# A nanobody against an enterococcal XRE family regulator

A methionine stood out at this site, a flexible, greasy side chain on a helix otherwise rich in polar residues. It belonged to an XRE family transcriptional regulator from Enterococcus, and the binder facing it was a nanobody, numbered here sequentially along its chain.

Target sequence: MFNLLFTKKLRSKRSLEVREESKCKMVFDREKMLAHANEVLMSSLKGTELAKIMNMNVNQFYDYRNGSKKIEKARLETLIKFEKAYVYMLDKQKRTID

Starting nanobody: QVQLVESGGGLVQAGGSLRLSCAASGSTGGLVRMGWYRQAPGKERELVAAIGLKNGDAYYADSVKGRFTISRDNAKNTVYLQMNSLKPEDTAVYYCAAFDNSTQEAYWGQGTQVTVSS

Predicted starting complex, target first:
């Protein structure tokens, strides 16, 4: 009984996850994510600050910023980290304006 | 530490071309990335193009792909934005920006006006 209820909830969540996966696909639009990543790379925020938010090695981040690693060839996992940095950047800009 | 000076803006008819220049001076040895932003009146500033100074890898916003080309001359510490097939919606103040990895600071130019008449 308990496991069946969890299974039914997981199936409903699986339907929602298919929708959220579709929304995540739209949120994970690679071209939009690449645009956001490039805005992060050009931002005024320090590399140590961004790497911490992204849970990325700072030297790896610097390699993207200096062009040694091609952001357009980054794996989805890496682009998701840049998206987190982008949201952080927008949040900080909003507070500065206020 | 770093000064950025833009030039090459002006008034041009739709379909025309302009070439923007951004010369960096001062302590430029730490610069790793340069690019161009633009801001039209009443709109948010947007990144137009950027170039990594180590390998020359370029990024372009979708709105300018195929029309604009960013390039660099490392000997002159200068980047260029060749703007072709200009449209009235390209009208904006164009700002050069650079990031210095040694100081961890961004630098901005004063901006150059580009006006595209229809």
């Amino acid at each position: 009984m308990f496991n069946l209820l969890f299974t039914k909830k997981l199936r409903s969540k699986r339907s929602l996850e298919v929708r959220e996966e579709s929304k995540c696909k739209m949120v994970f639009d690679r071209e939009k994510m690449l645009a956001h990543a490039n805005e992060v790379l050009m931002s005024s925020l320090k590399g140590t600050e961004l790497a911490k938010i992204m849970n990325m090695n700072v030297n790896q981040f610097y390699d993207y910023r200096n062009g040694s690693k091609k952001i357009e060839k980054a794996r989805l996992e890496t682009l998701i980290k840049f998206e987190k940095a982008y949201v952080y950047m927008l949040d900080k800009q909003k507070r500065t304006i206020d | 530490q770093v000064q950025l000076v833009e030039s090459g803006g002006g008034l041009v008819q739709a379909g025309g071309s302009l070439r923007l220049s951004c010369a960096a001076s001062g302590s430029t040895g730490g610069l790793v990335r340069m690019g161009w932003y633009r801001q039209a009146p009443g709109k948010e500033r947007e990144l137009v193009a950027a170039i990594g100074l180590k390998n020359g890898d370029a990024y372009y916003a979708d709105s300018v792909k195929g029309r604009f080309t960013i390039s660099r001359d490392n000997a002159k510490n200068t980047v260029y934005l060749q703007m072709n097939s200009l449209k009235p919606e390209d009208t904006a103040v164009y700002y050069c920006a650079a990031f210095d990895n040694s100081t961890q600071e961004a630098y901005w130019g004063q901006g150059t006006q580009v006006t595209v008449s229809s």

All structures and changes in binding described here were computed, and none was measured.

In the starting model, the target's Met42 lay against the binder's Arg33, Tyr37, Leu47 and Ala50. CDR2 followed the target from Asn66 to Lys70, while CDR3 reached its Ser44 to Gly47 loop, Tyr62 and Arg65. Each step was built on the working design, the best so far, and compared with it.

## CDR2 and the Asn66 turn

The first step tested glycine 52 to leucine, and the result was predicted to be a much looser binder. Gly52 had only grazed the target's Asn66. Leucine reached Gly67, but the binder's Val32 left Asn66, and its Tyr37 and Leu47 left Met42. The long side chain may have shifted the whole binding face.

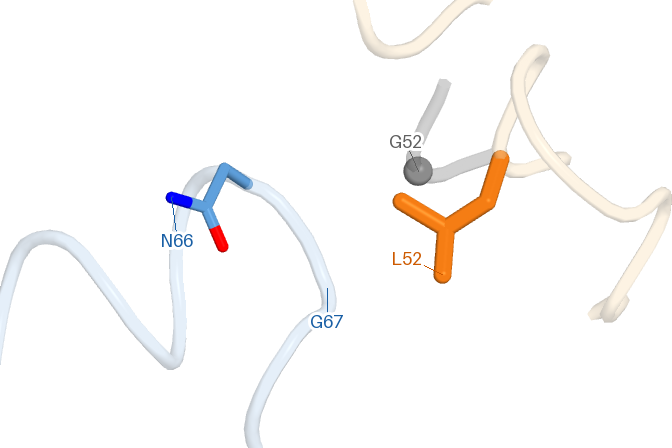
Glycine 52 to leucine beside Asn66 and Gly67, with the old side chain gray, the new one orange and target residues blue, as in all the close-ups. Only one of the repeated predictions is pictured each time, with dashes for its possible hydrogen bonds; the text follows the consensus of the predictions, so the two can differ.

With asparagine 55 to phenylalanine, tyrosine 59 to leucine and phenylalanine 99 to tyrosine, the predicted hold loosened sharply. Asn55 had hydrogen-bonded to the backbone of the target's Gly67, Tyr59 had rested on Ala35 and Asn38, and Phe99 on Arg65. The variant could not be placed reliably, and no one replacement could be blamed.

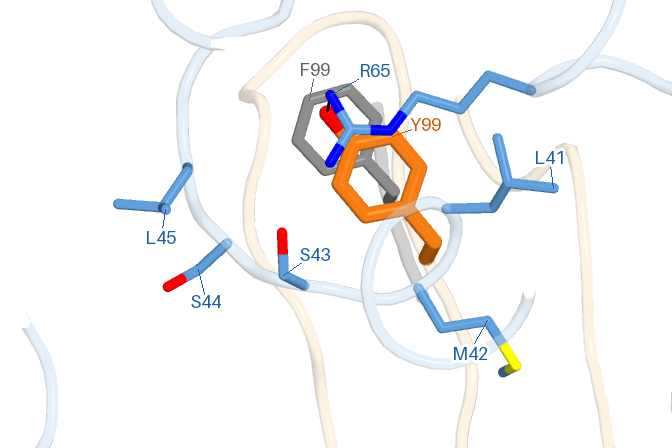
Phenylalanine 99 to tyrosine near the target's Leu41 to Leu45 stretch and Arg65.

## CDR1 over Met42

The variant combining arginine 33 to leucine, glycine 35 to phenylalanine and tyrosine 59 to serine fell far below the working design in predicted binding. Its position on the target was uncertain. It had given up the Arg33 hydrogen bonds to the backbone of the target's Tyr64 and Arg65, added bulk beside Met42 and removed the ring covering Ala35 and Asn38.

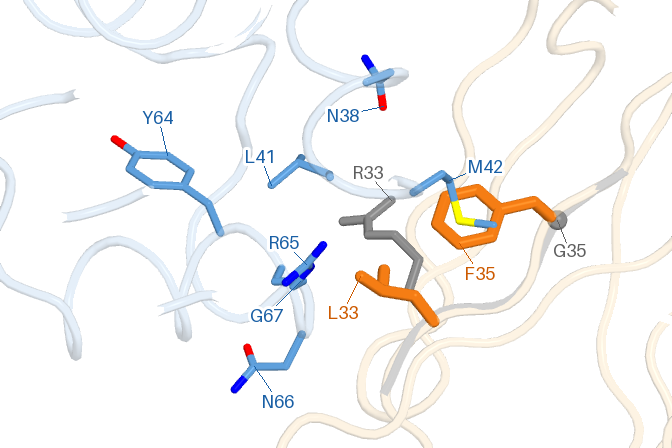
Arginine 33 to leucine and glycine 35 to phenylalanine, laid onto the earlier pose, near the target's Asn38, Met42, Tyr64 and Arg65.

Arginine 33 to glycine was then evaluated alone, and gave a far weaker predicted binder. No dependable arrangement emerged. Arginine had probably done two jobs, laying its aliphatic stem along the target's Leu41 and Met42 while its tip donated hydrogen bonds to backbone carbonyls at a helix end. Glycine could do neither.

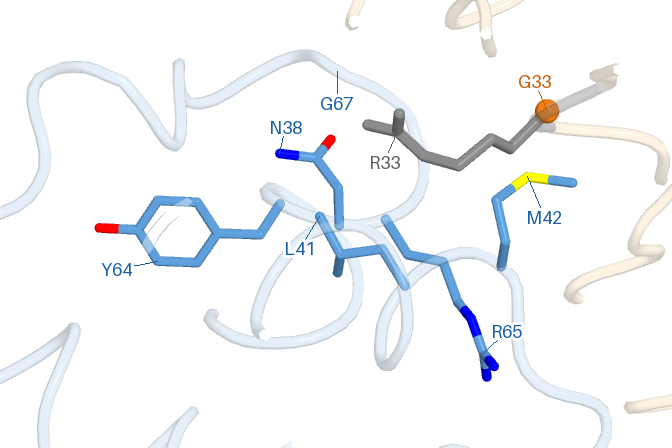
Arginine 33 to glycine, laid onto the earlier pose, facing the target's Leu41, Met42, Tyr64 and Arg65.

## At the margins of the contact

Once glutamate 105 to alanine was present, the predicted hold tightened, and this became the working design. Neither side chain touched the target consistently. Elsewhere, the binder's Arg33 gained a hydrogen bond to Asn38, its Asn55 lost the one to Gly67, and its Asp57 came near the like-charged Glu72. These mixed changes did not clearly explain the gain.

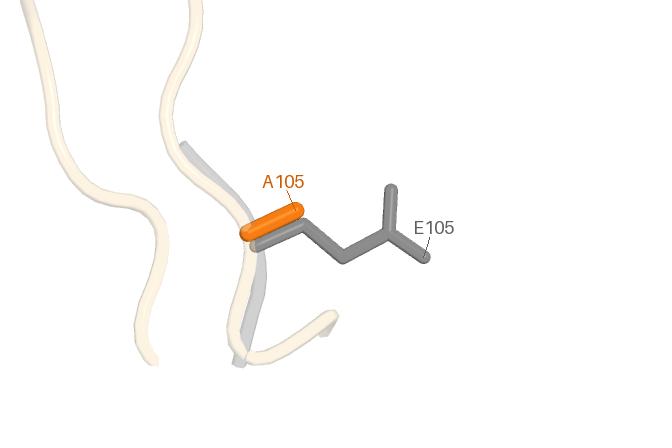
Glutamate 105 to alanine, with no target residue close enough to be drawn.

The methionine 34 to alanine variant trailed the new working design badly in modelled binding. Both residues merely brushed the target's Met42, yet the binder's Leu47 and Ala50 lost their contact with it, and new hydrogen bonds to Gly67 and Arg65 did not compensate. This position usually points into a nanobody's core, so shrinking it may have undermined CDR1.

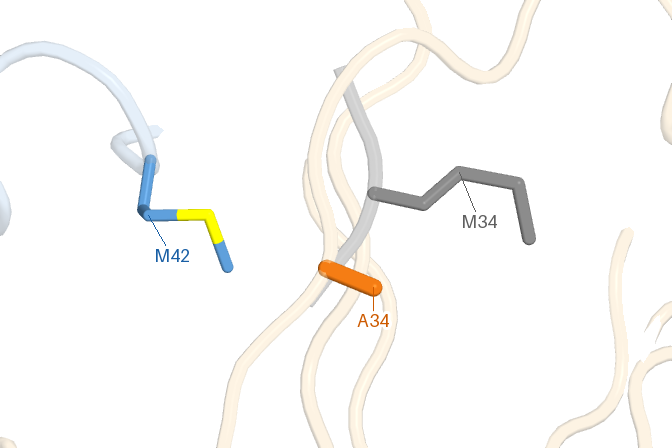
Methionine 34 to alanine near the target's Met42.

## Along the Ala35 to Met42 helix and its flanks

The next step evaluated lysine 54 to arginine, tyrosine 59 to threonine and phenylalanine 99 to isoleucine, and predicted binding was far looser. In the working design, Lys54 had met the target's Asn66, Tyr59 its Ala35 and Asn38, and Phe99 its Ser44 and Arg65. Two broad rings had become small branched side chains, but without a trustworthy complex the cause stayed open.

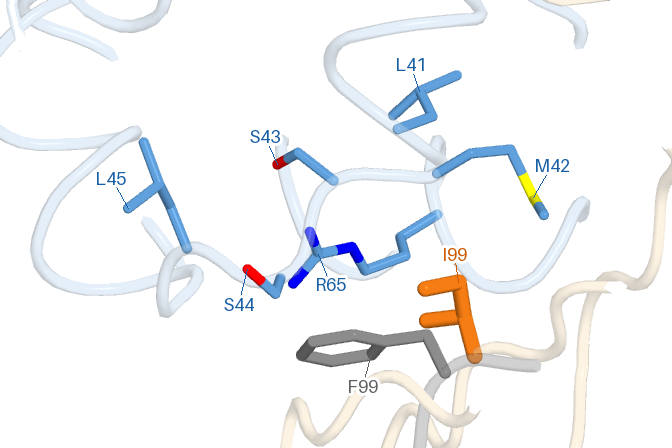
Phenylalanine 99 to isoleucine near the target's Met42, Ser44 and Arg65.

With glycine 35 to glutamine, aspartate 57 to glycine and tyrosine 59 to histidine, the computed hold slackened greatly. Again the binding mode was unresolved. Removing Asp57 took an acid away from the target's Glu72, but also removed a partner for Lys70. Any relief was apparently outweighed, perhaps by crowding at Met42 or poorer cover of Ala35 and Asn38.

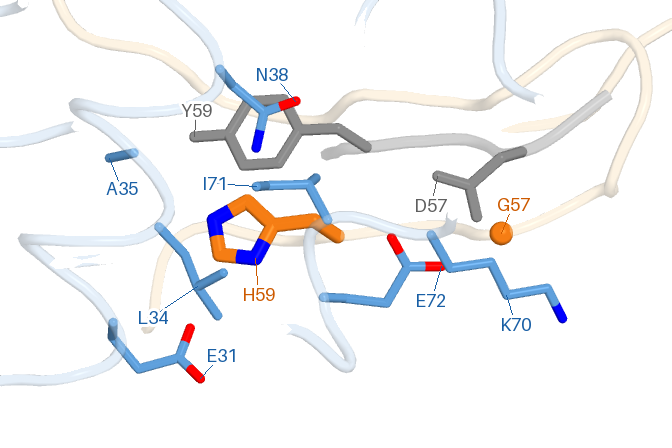
Tyrosine 59 to histidine and aspartate 57 to glycine near the target's Ala35, Asn38, Lys70 and Glu72.

A variant carrying glycine 52 to glutamine, leucine 53 to tryptophan and phenylalanine 99 to leucine underperformed the working design by a wide predicted margin. Gln52 only skimmed the target from Tyr64 to Gly67, and Trp53 lacked the backbone hydrogen bond that Leu53 had made with Asn66. Leu99 traded Ser44 for Met42 and kept Arg65, while the binder's Leu47 and Ala50 came off Met42. The individual effects could not be separated.

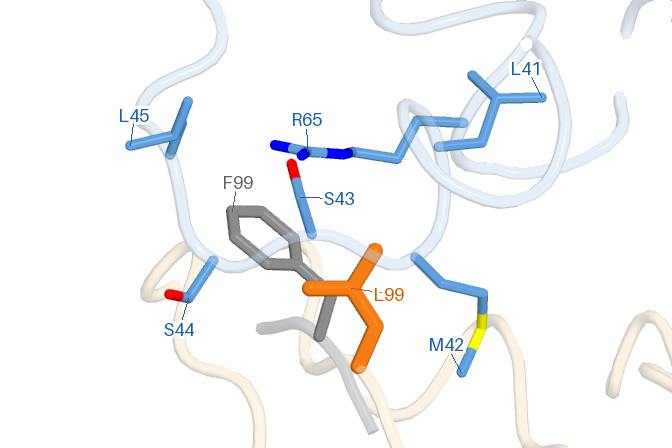
Phenylalanine 99 to leucine near the target's Met42, Ser44 and Arg65.

Glycine 35 to glutamate, alanine 50 to leucine and leucine 53 to lysine were evaluated together, giving a much poorer predicted binder that found no convincing seat. Gly35 and Ala50 had both bordered the target's Met42, and Leu53 had bonded to Asn66 through its backbone. Bulk and charge around the methionine were plausible, though unproven, causes.

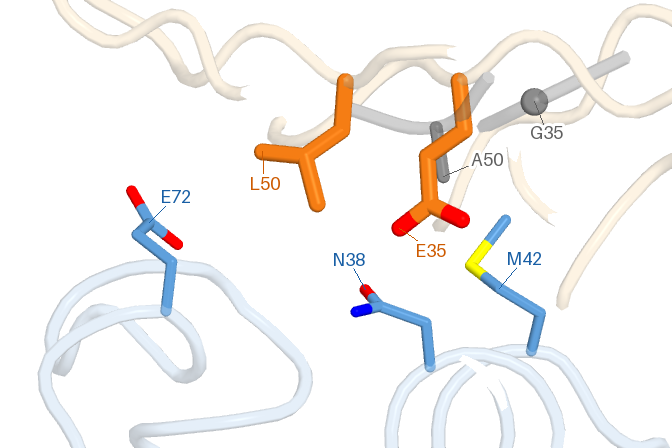
Glycine 35 to glutamate and alanine 50 to leucine near the target's Asn38, Met42 and Glu72.

## CDR3 against Tyr62 and Arg65

With glutamine 104 to glutamate alone, the predicted hold loosened a great deal. Glutamate kept the glutamine's contact with the target's Lys46 and its hydrogen bond to the Gly47 backbone, and added a hydrogen bond to Tyr62 and a salt bridge with Arg65. The binder's Arg33 lost its bond to Asn38, but the local chemistry looked attractive, and the contacts did not account for so large a drop.

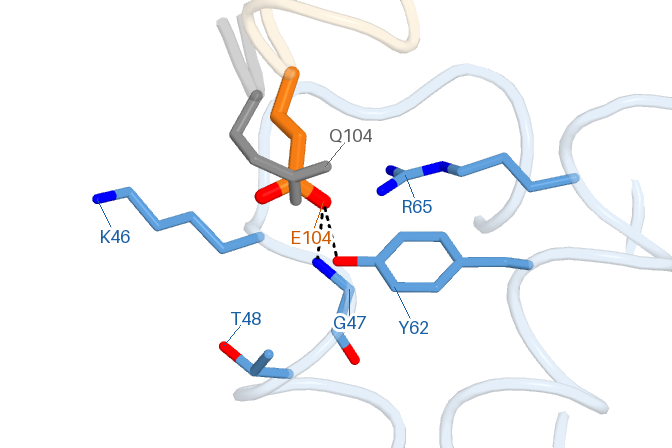
Glutamine 104 to glutamate among the target's Lys46, Gly47, Tyr62 and Arg65.

The variant with arginine 33 to tyrosine, alanine 50 to glycine and phenylalanine 99 to tyrosine lagged far behind in predicted binding. It could not be docked with confidence. The binder's Arg33 and Ala50 had both touched Met42, and Phe99 had touched Ser44 and Arg65. Losing the arginine's hydrogen bonds may have been enough, given the earlier result with glycine.

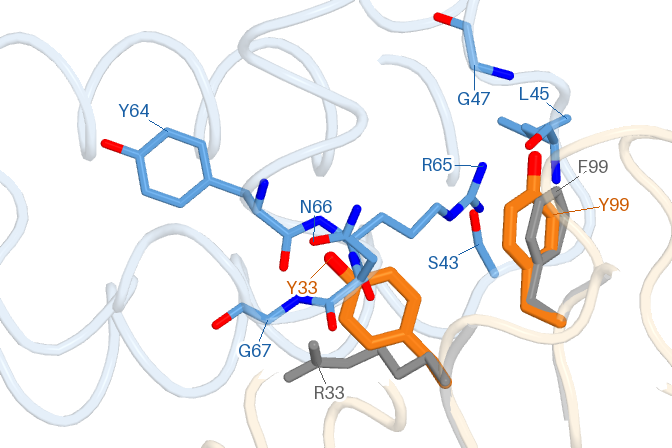
Arginine 33 to tyrosine and phenylalanine 99 to tyrosine, laid onto the earlier pose, near the target's Leu45, Tyr64 and Arg65.

The following step brought together glycine 52 to valine, phenylalanine 99 to leucine and glutamine 104 to glutamate, and the result was a tighter predicted binder, carried forward as the working design. Val52 settled against the target's Gly67, and Leu99 touched Met42 and Arg65. Glu104 again bonded to Gly47, Tyr62 and Arg65, and now also leaned on Tyr62. The binder's Lys54 gained contact with Gly67 and a hydrogen bond to Ser68, and its Asn101 reached Arg65. Against this, Arg33 let go of Asn38, Leu47 of Met42 and Leu53 of Asn66.

Glu104 had fared badly alone and Leu99 in other company, so the benefit seemed to depend on context. Compact valine may have fitted where longer side chains had not, but it was never tested alone.

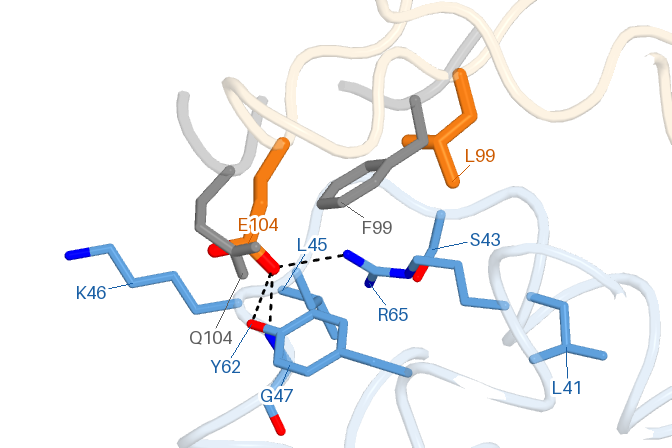
Glutamine 104 to glutamate and phenylalanine 99 to leucine near the target's Lys46, Gly47, Tyr62 and Arg65.

When arginine 33 to tyrosine, lysine 54 to asparagine and glutamate 104 to tryptophan were introduced, the expected hold weakened drastically. No reliable complex was obtained. The replaced side chains had supplied polar links to the target's Tyr64 and Arg65 backbone, to Ser68, and to Tyr62 and the Arg65 side chain, so several anchors probably went at once.

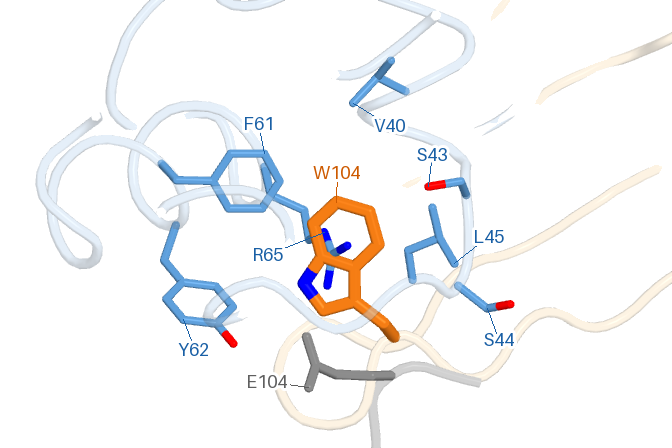
Glutamate 104 to tryptophan, laid onto the earlier pose, near the target's Ser44, Leu45, Tyr62 and Arg65.

## The space between Asn38 and Met42

The variant with valine 32 to isoleucine, glycine 35 to phenylalanine and tyrosine 59 to phenylalanine fell well short of the working design in predicted binding. Each new residue touched more of the target: Ile32 added Arg65, Phe35 pressed on Met42, and Phe59 added Leu34 and Glu72. However, the binder's Arg33 lost Met42, its Leu47 lost Glu39 and its Lys54 lost Gly67. The added contacts seemed to have displaced more useful ones.

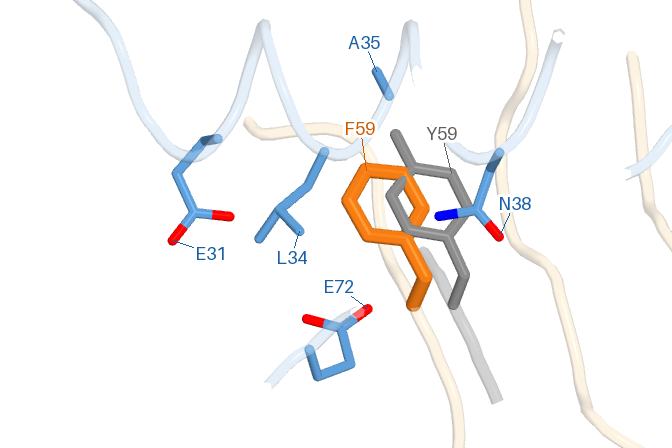
Tyrosine 59 to phenylalanine near the target's Leu34, Ala35, Asn38 and Glu72.

Arginine 33 to asparagine was evaluated on its own, and made a much looser predicted binder. Asparagine still touched the target's Met42, but lost Leu41 and the hydrogen bonds to the Tyr64 and Arg65 backbone. Polarity without arginine's reach was apparently not enough.

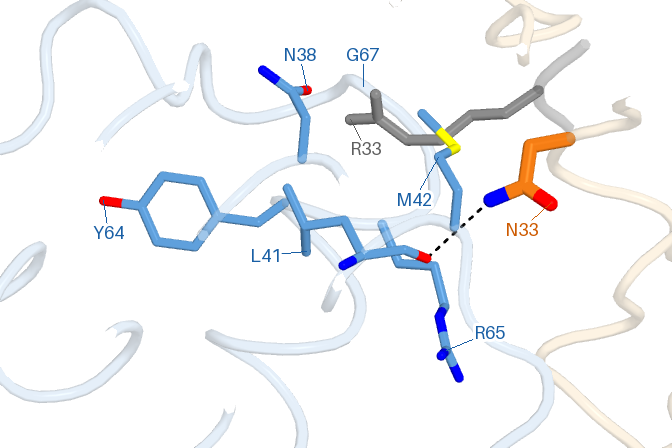
Arginine 33 to asparagine facing the target's Leu41, Met42, Tyr64 and Arg65.

With glycine 35 to histidine, the predicted hold slipped severely. Where glycine had hardly met the target, histidine lay against Asn38 and Met42, and the binder's Tyr37 and Arg45 picked up Glu39. As in the Phe35 variant, though, Arg33 came off Met42 and Leu47 off Glu39. This suggested that the gap left by glycine was room the methionine needed.

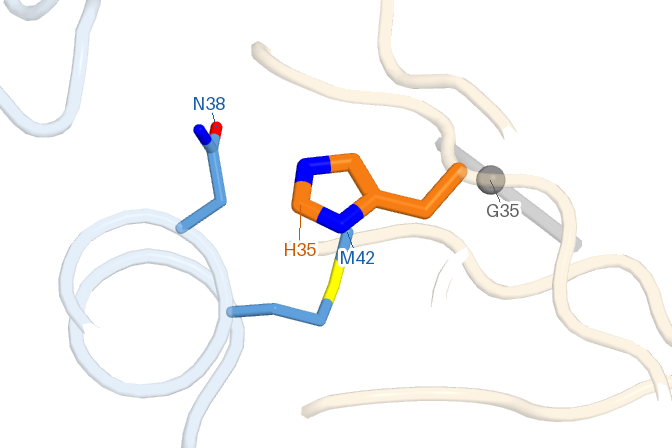
Glycine 35 to histidine against the target's Asn38 and Met42.

## What the target wants

The best design overall carried glycine 52 to valine, phenylalanine 99 to leucine, glutamine 104 to glutamate and glutamate 105 to alanine. It was predicted to bind far better than the starting nanobody, with a confidently modelled interface.

Final nanobody: QVQLVESGGGLVQAGGSLRLSCAASGSTGGLVRMGWYRQAPGKERELVAAIVLKNGDAYYADSVKGRFTISRDNAKNTVYLQMNSLKPEDTAVYYCAALDNSTEAAYWGQGTQVTVSS

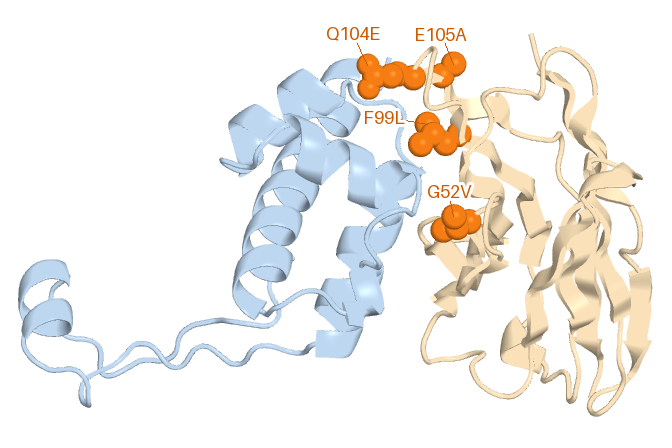
The final complex, with the target pale blue, the binder pale orange and the side chains that differ from the start as orange spheres.

The predictions favored a binder that cradled the target's Met42 with Arg33, Tyr37 and Leu99 while leaving it room through Gly35. Arg33 had the clearest support, probably because it could also reach the Tyr64 and Arg65 backbone. The binder's Met34 was best kept, likely as internal support. So was Tyr59, over the target's Ala35 and Asn38, although it was only ever replaced in combination.

Around that centre, the predictions favored compact Val52 at the target's Gly67, leucine at 99 and an acid at 104 facing Tyr62 and Arg65, taken as a set, along with alanine in place of the acid at 105. The binder's Lys54, Asp57 and Lys65 offered polar partners to Ser68, Lys70 and Glu31. The predictions argued against replacing Arg33, filling position 35, putting a long side chain at 52, or trusting a new contact without checking what it displaced.